Substitutions in a nanobody directed at a toxin-activating acyltransferase

A helix-borne methionine, with its flexible, sulfur-containing side chain, was the most distinctive residue of the site studied here. It belonged to an RTX toxin-activating lysine-acyltransferase from Roseobacteraceae, and the binder was a 119-residue nanobody. All structures were modelled, and every effect was derived by comparing predicted interfaces, so nothing was measured.

Target, possibly a single domain of the enzyme: MNLTAETSDPRRDPDAYDRNLGRLALLGATTATFGRHRLDHAVSILHGALMTGQFRIYLDEAGRPAGALIWAMLSEEMAETYLETGRLPDVAAWTSGPDLWLLSIIAQGPVVKQVVQDAFGPLFRAHERAFVLRPSKRGDRRVVAFTRDGVKVVRRLPPVRE

Starting nanobody: QVQLVESGGGLVQAGGTLKLSCAASGSLLDFNVMAWYRQAPGKQRELVASIFSLGYTDYADSVKGRFTISKDNAENTLYLRMNSLKPEDTAVYYCKAALTDNGETIFYWGQGTQVTVSS

Co-folded model of the target and the binder:
Amino acid sequence: MNLTAETSDPRRDPDAYDRNLGRLALLGATTATFGRHRLDHAVSILHGALMTGQFRIYLDEAGRPAGALIWAMLSEEMAETYLETGRLPDVAAWTSGPDLWLLSIIAQGPVVKQVVQDAFGPLFRAHERAFVLRPSKRGDRRVVAFTRDGVKVVRRLPPVRE
Amino acid sequence: QVQLVESGGGLVQAGGTLKLSCAASGSLLDFNVMAWYRQAPGKQRELVASIFSLGYTDYADSVKGRFTISKDNAENTLYLRMNSLKPEDTAVYYCKAALTDNGETIFYWGQGTQVTVSS
């Protein structure tokens, strides 16, 4: 499956918010990894992405949404709050600082690889690193940095307390 | 290179009103989000209010109901109307804008304008 990344500018397309909300919501609801979110959490992710423009939608050959990537630009303070609470930052924090955080990949099967290839290829080529918060099998969490030199665990965290 | 210049700060008595302006050298339509931050002496810079490209606004709890963020796209100016000012609102106020272009988010900051609220 060949994917086409869509670039859209909501400032130049007044219907883009509603269209992309529908695309992301339907895609998320039908993707096992994203569809497990509580509705309020899922909506907060999509709202943050759409308000800041920090997302990319990948279209299949028929022009249908097949995957998405959502990120935020966090300050150290807002990243620490995210790590402490385990909850995604409020939308105001998504442009709080210089650190690139990959918040969600909404994809399954072979689409995941293509999204990752774009993220660590052309999409974020201006960034030296990207951070991801990853759970482990034991419930611990890790902050992983993706750099040009490879992938590195930069911090280990206990499970979020209640 | 976009430049942001704040104005409208000054000394005001508690309970008073000020309106801050942030003039941009380019179009406000280029930004996904604009915001006001403030920094009191000895404290970290904190977010006061944000306005997003579609007009959605968000406020810090400490200013809700008293402050209003707005923008005028024709004049390329962001505003913060501050009512019912308190001594705790004393700070340097900064304008911020962010634009996301194909995976890169670019930030612009103004130099700040002082607001002092006397009791």

Residues were numbered sequentially along each chain, without an antibody numbering scheme. In the starting model, the nanobody's second binding loop, CDR2, lay against that methionine, target Met51. CDR1 reached target Arg11 and Thr52, while CDR3 extended across target Gln54, Arg56, Met73, Thr95 and His127. All substitutions were in the binder. Each mutant was made from, and compared with, the working design, meaning the best one obtained up to that point.

1. In the models, the p.Phe31Gly + p.Asp58Asn mutant seemed to bind far less strongly than the working design. Binder Phe31 in CDR1 had only grazed target Arg11, and Asp58 in CDR2 had only grazed target Ala92. The mutant could not be placed reliably on the target, and such marginal contacts did not explain why. Replacing a large ring with glycine may have loosened CDR1, but the two substitutions could not be assessed separately. The starting design was kept.

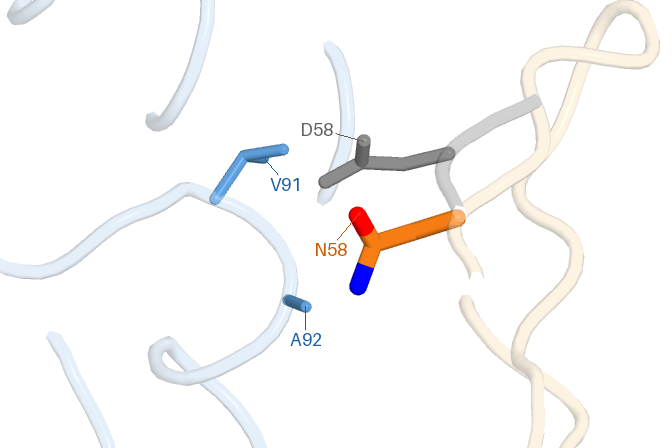
The p.Asp58Asn substitution beside target Val91 and Ala92, with the old side chain in gray, the new one in orange and target residues in blue. Only one of the repeated predictions is pictured each time, with dashes for its possible hydrogen bonds; the text follows the consensus of the predictions, so the two can differ.

2. In the presence of p.Asp58Pro + p.Gly103Arg, predicted binding appeared greatly diminished. Binder Gly103 in CDR3 had formed a hydrogen bond through its backbone to target His127, whereas Asp58 had contributed little contact. No dependable arrangement of the new complex emerged. Proline restricts the backbone and arginine adds a long, charged side chain, so either could have disturbed the fit. Neither was retained.

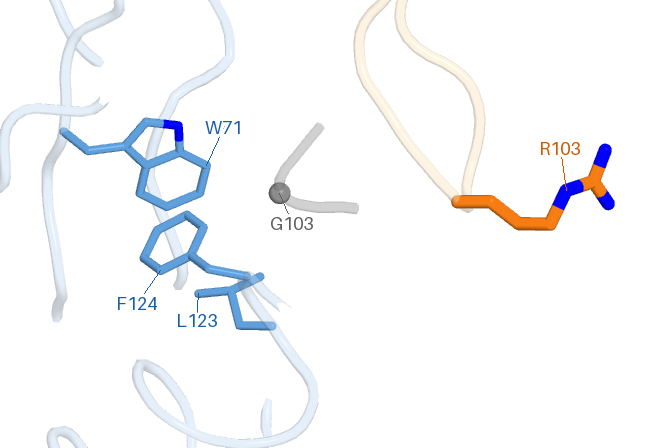
The p.Gly103Arg substitution near target Trp71, Leu123 and Phe124, with the mutant laid onto the earlier design's pose.

3. With p.Gly103Pro + p.Phe107Leu, affinity was expected to fall steeply. Both positions lay in CDR3, where Gly103 had bonded to target His127 and Phe107 had rested on target Thr95 and Gly97. The mutant's position on the target was too uncertain for new contacts to be assigned. Proline lacks an amide hydrogen and may have distorted the loop, although a contribution from leucine could not be excluded. The pair was dropped.

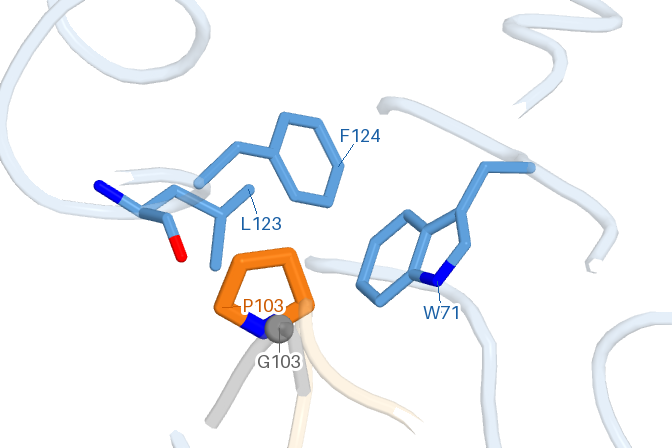
The p.Gly103Pro substitution near target Trp71, Leu123 and Phe124, shown with the mutant superposed on the earlier design's pose.

4. Modelled binding after p.Asp30Ile + p.Gly103Ile was far worse than that of the working design. Binder Asp30 in CDR1 had made a backbone hydrogen bond to target Arg11, as Gly103 had to target His127. Again, no trustworthy complex was obtained. Isoleucine branches close to the main chain and might have strained either loop, but the cause remained unresolved, and the starting design stayed in place.

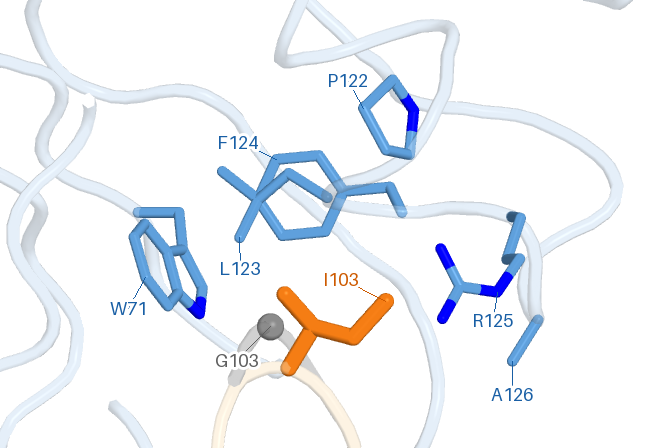
The p.Gly103Ile substitution with target Trp71 and the stretch from Pro122 to Ala126.

5. The p.Asp58Glu + p.Ala98Val mutant seemed, by prediction, to bind more strongly than the working design. Where Asp58 had scarcely reached target Ala92, Glu58 lay against target Asp90 and Val91 and hydrogen-bonded to the backbone of Val91 and Ala92. Its extra methylene group apparently supplied the necessary reach, albeit at the price of approaching the like charge of Asp90. In CDR3, Val98 met target Thr95, as alanine had. Binder Thr100 lost contact with target Gly53, and Thr105 lost its hydrogen bond to target Gln54. Glutamate offered the more visible explanation, but its effect was not isolated. Both substitutions entered the working design.

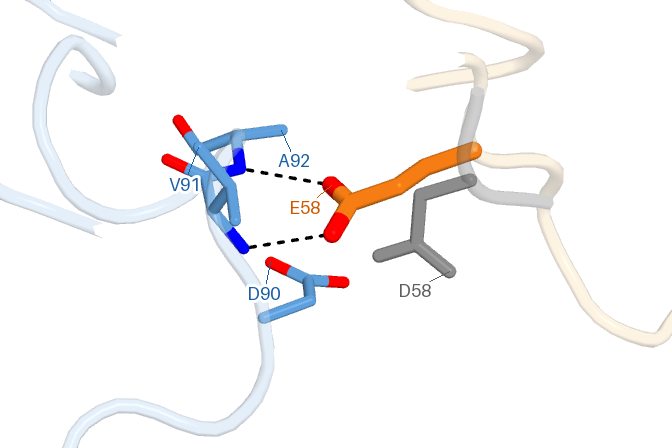
The p.Asp58Glu substitution beside target Asp90, Val91 and Ala92.

6. In the presence of p.Phe52Trp + p.Tyr56Leu, computed binding appeared sharply diminished. Binder Phe52 in CDR2 had covered target Met51, Val91 and Ala92, and tryptophan kept these contacts while adding target Thr52. Nearby, Tyr56 had spanned target Met51 and Val91, whereas leucine reached only Met51. Binder Ser53 gained contact with target Arg11. The larger ring at 52 may have crowded the interface, or the lost ring at 56 may have been needed to bridge two nonpolar side chains. The mutant was discarded.

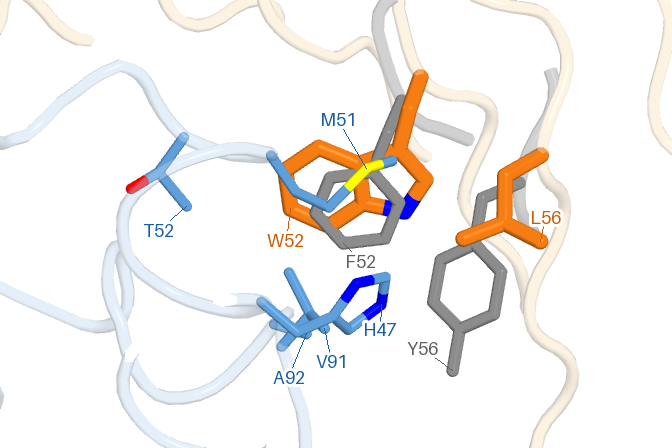
The p.Phe52Trp + p.Tyr56Leu substitutions with target His47, Met51, Thr52, Val91 and Ala92.

7. With p.Phe52Thr + p.Thr100Val, affinity was expected to increase. The small threonine at binder position 52 still met target Met51 but gave up Val91 and Ala92. In CDR3, Thr100 had by then only brushed the target, and valine, with a methyl group in place of the hydroxyl, settled against target Gln54. Binder Ser53 came onto target Arg11, while Asp30 lost a salt bridge to target Arg12. Less bulk at 52 may have let CDR2 seat more comfortably, a reading consistent with the tryptophan mutant, though valine could equally have been responsible. Both were carried forward.

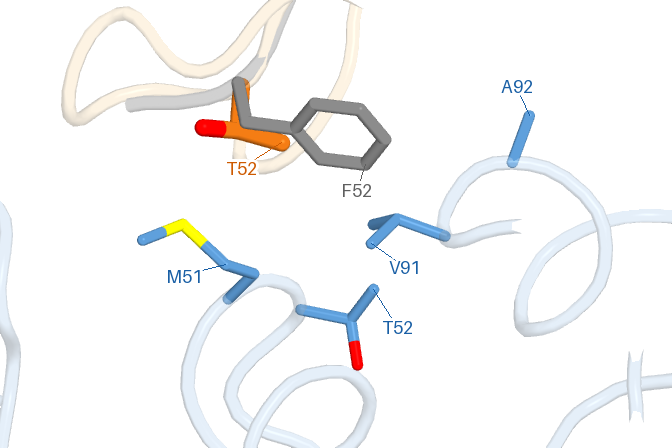
The p.Phe52Thr substitution with target Met51, Thr52, Val91 and Ala92.

8. Predicted binding after p.Ser53Gly + p.Gly103Leu was on par with that of the working design. Removing the serine side chain in CDR2 left little contact with target Arg11. Leu103 exchanged the backbone bond to target His127 for contact with target Arg56, Trp71, Ala119, Pro122 and Leu123, a largely nonpolar patch suited to leucine. Elsewhere, binder Asp30 regained its salt bridge, Val33 met target Thr52, and Val100 shifted from target Gln54 to Gly53. Binder Leu47 and Tyr56 lost contact with target Ala92 and His47, respectively. Gains and losses may have cancelled, and the pair was not adopted. Position 103 could evidently accept something larger than glycine.

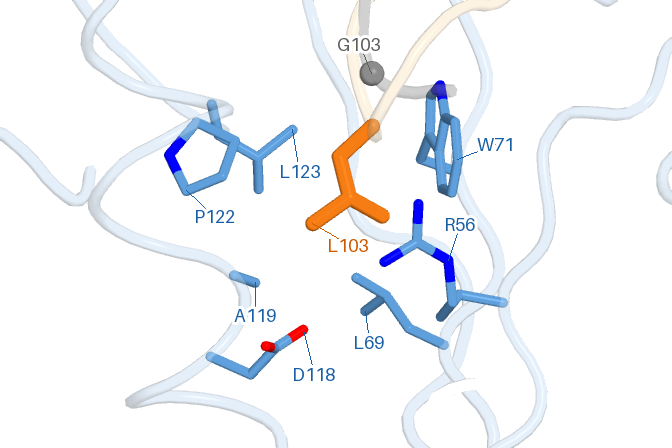
The p.Gly103Leu substitution among target Arg56, Trp71, Ala119, Pro122 and Leu123.

9. The modelled p.Asp30Glu + p.Phe107Thr mutant seemed to bind about as strongly as the working design. Glu30 preserved the hydrogen bond to target Arg11, understandably for an interaction made through the backbone. Thr107 had no persistent contact in place of the phenylalanine's with target Thr95 and Gly97, and binder Glu58 lost its bond to target Ala92. The ring at 107 therefore appeared dispensable, at least in this combination. The working design was unchanged.

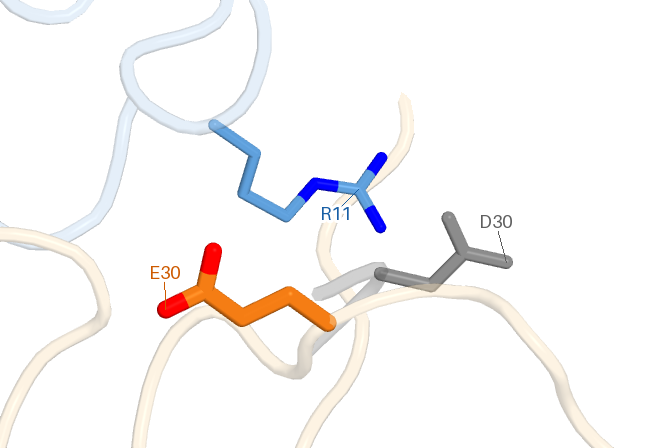
The p.Asp30Glu substitution next to target Arg11.

10. In the presence of p.Val98Thr, predicted binding appeared unaffected. Threonine has nearly the shape of valine and rested on target Thr95 in the same way, while binder Asn32 gained a hydrogen bond to target Arg11. Position 98 seemed to accept a small, branched side chain with or without a hydroxyl group. Valine was kept.

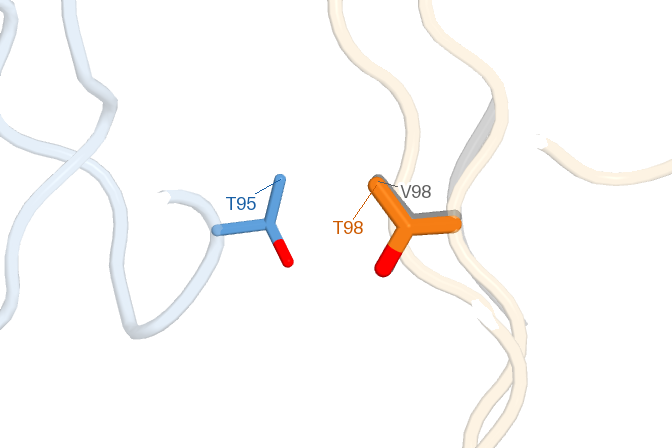
The p.Val98Thr substitution next to target Thr95.

11. With p.Leu54Phe, affinity was expected to stay about where it was. Binder Leu54 in CDR2 had lain against target Pro10, Tyr17 and Met51, and phenylalanine met the same residues. This largely nonpolar surface apparently accommodated an aliphatic chain and a plain aromatic ring equally well. Leucine remained in the working design.

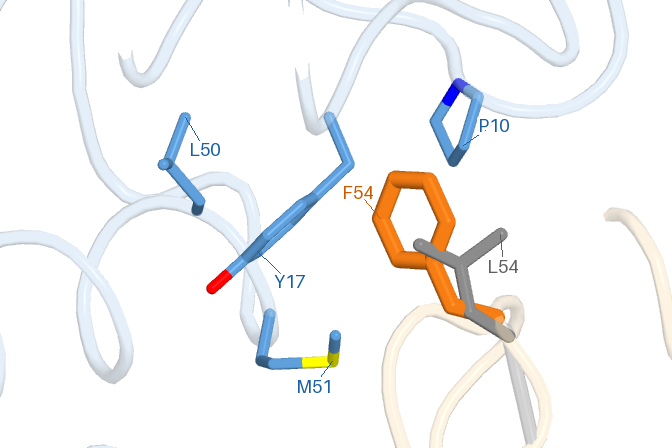
The p.Leu54Phe substitution with target Pro10, Tyr17, Leu50 and Met51.

12. Computed binding after p.Phe31Glu was worse than that of the working design. In place of a glancing contact with target Arg11, the new glutamate lay against target Arg12 and formed a salt bridge with it. However, it also approached the negative charge of target Asp9, and binder Glu58 lost its bond to target Ala92. Repulsion may have offset the salt bridge, or phenylalanine may have supported the shape of CDR1, which would also fit the earlier glycine mutant. Phe31 was retained.

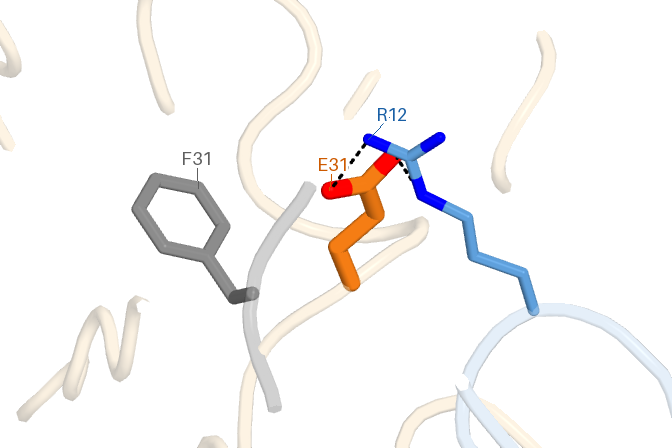
The p.Phe31Glu substitution near target Arg12, with the old binder laid onto the new pose.

13. The p.Asp30Glu + p.Asn32Tyr mutant seemed, in the prediction, to bind less strongly than the working design. Glu30 again kept the backbone bond to target Arg11. Binder Asn32 in CDR1 had hydrogen-bonded to the backbone of target Thr52, whereas tyrosine bonded to target Asp9 and spread over Pro10, Arg11, Thr52 and Gly53. Binder Val100 lost contact with target Gln54. Since Glu30 had been tolerated in another pairing, tyrosine was the likelier cause, its broad contact perhaps a poor exchange for a well-placed amide. Neither substitution was kept.

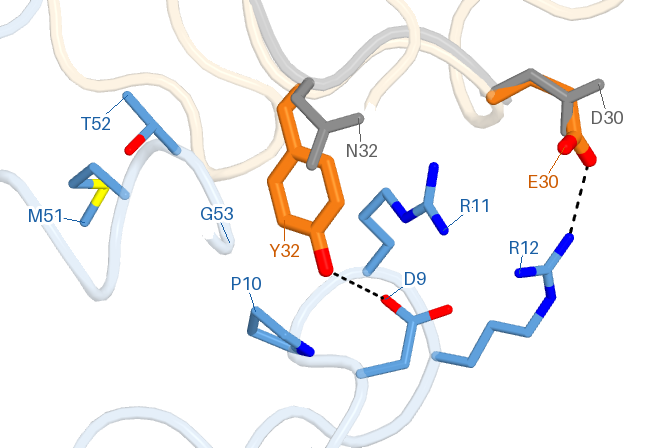
The p.Asp30Glu + p.Asn32Tyr substitutions with target Asp9, Pro10, Arg11, Thr52 and Gly53.

14. In the presence of p.Leu54Lys + p.Val98Ile, modelled binding appeared strongly diminished. Lys54 hydrogen-bonded to the backbone of target Pro10 and Asp13 but abandoned leucine's nonpolar contacts with Pro10, Tyr17 and Met51. Ile98 still met target Thr95. Binder Asp30 gained a salt bridge to target Arg12, and Asn32 a hydrogen bond to target Arg11. These polar gains probably failed to repay the loss of hydrophobic cover, although the larger side chain at 98 may also have mattered. The pair was set aside.

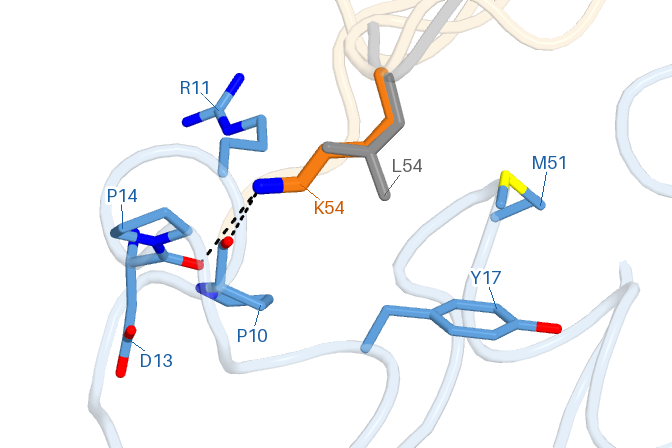
The p.Leu54Lys substitution with target Pro10, Asp13, Tyr17 and Met51.

15. With p.Val33Leu + p.Gly103Ser, affinity was expected to remain much the same. Binder Val33 in CDR1 had only skimmed target Thr52 and Thr95, and the longer leucine reached target Val91 and Ala92. Ser103 replaced the bond to target His127 with one to the backbone of target Leu123, and lay against Leu123 and Phe124. Meanwhile, binder Ser53 left target Arg11 and Glu58 lost its bond to target Ala92. Contacts seemed to have been redistributed without net benefit, and the working design stood.

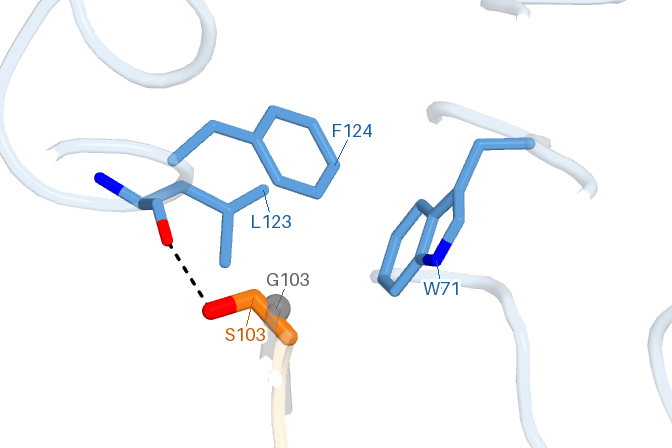
The p.Gly103Ser substitution near target Trp71, Leu123 and Phe124.

16. Predicted binding after p.Tyr56Ser + p.Glu58Phe was far worse than that of the working design. Binder Tyr56 had covered target His47, Met51 and Val91, but serine only just reached His47. Phe58 kept contact with target Asp90 alone, and its ring could not reproduce glutamate's hydrogen bonds to the backbone of Val91 and Ala92. Relief of the like-charge approach was apparently little compensation. Either loss could have been decisive, and both substitutions were rejected.

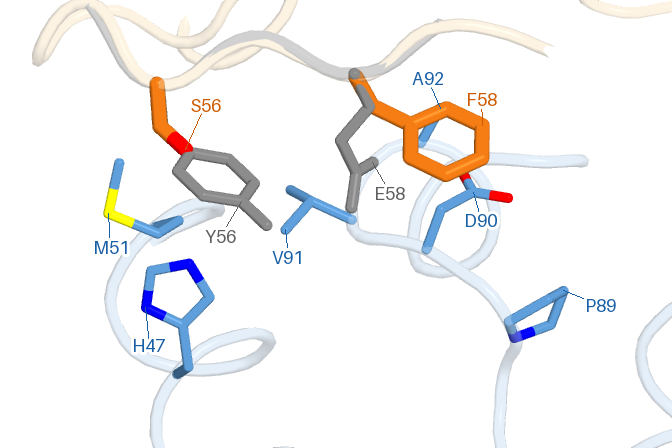
The p.Tyr56Ser + p.Glu58Phe substitutions with target His47, Met51, Asp90, Val91 and Ala92.

17. In the models, the p.Leu54Tyr mutant seemed to bind more strongly than the working design. Tyrosine kept leucine's contacts with target Tyr17 and Met51 but not with Pro10. Binder Asp30 lost its backbone bond to target Arg11, Ser53 left that same arginine, and Leu47 left target Ala92. Because phenylalanine had made no clear difference, the hydroxyl group presumably mattered, yet no hydrogen bond from it was seen and the contacts did not explain the gain. Tyr54 entered the working design.

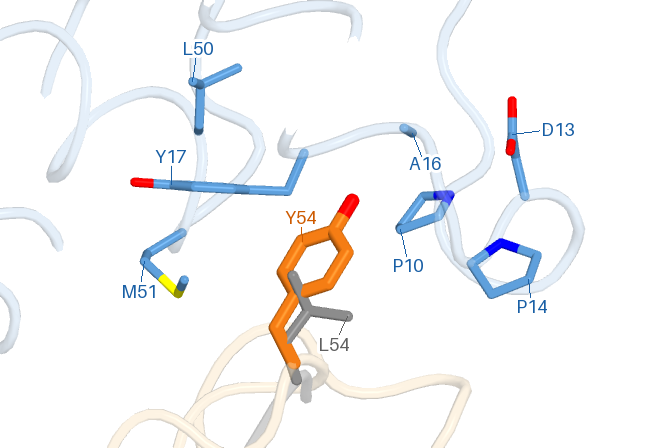
The p.Leu54Tyr substitution with target Pro10, Tyr17, Leu50 and Met51.

The best design overall thus carried p.Phe52Thr + p.Leu54Tyr + p.Asp58Glu + p.Ala98Val + p.Thr100Val. It was predicted to bind far better than the starting nanobody, and its interface was modelled with confidence.

Final nanobody: QVQLVESGGGLVQAGGTLKLSCAASGSLLDFNVMAWYRQAPGKQRELVASITSYGYTEYADSVKGRFTISKDNAENTLYLRMNSLKPEDTAVYYCKAVLVDNGETIFYWGQGTQVTVSS

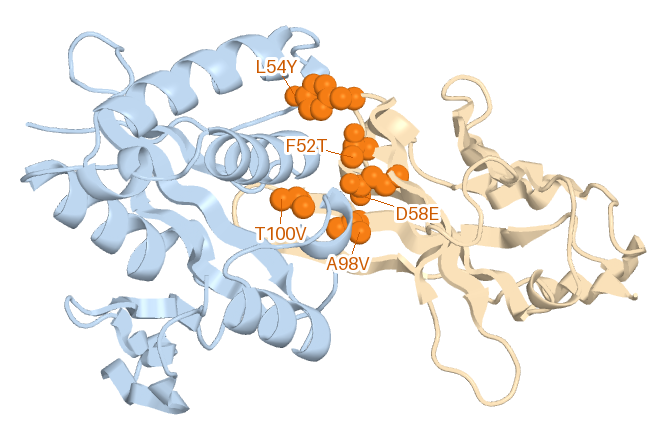
The whole final complex, with the target in pale blue, the binder in pale orange and the side chains that differ from the start as orange spheres.

Taken together, the predictions favored a binder whose CDR2 enclosed target Met51 with a small residue at 52 and tyrosines at 54 and 56, the rings extending to target Tyr17 and to His47 and Val91, respectively. They also favored glutamate at 58, long enough to reach the backbone of target Val91 and Ala92, and asparagine at 32, bonded to the backbone of target Thr52. In CDR3, small branched residues at 98 and 100 suited target Thr95 and Gln54. Binder Lys96 and Asn102 supplied hydrogen bonds to the target's Thr95 backbone and to Arg56, though neither was varied. Positions 30, 33, 103 and 107 allowed some latitude.

The predictions disfavored glutamate at binder position 31. With less certainty, because these changes came in pairs, they also argued against bulky rings at 32 or 52, lysine at 54, loss of the ring at 56, asparagine, proline or phenylalanine at 58, and arginine, proline or isoleucine at 103. Additional contacts alone did not ensure a better prediction, and the favored designs combined nonpolar cover around target Met51 with hydrogen bonds to the target's backbone.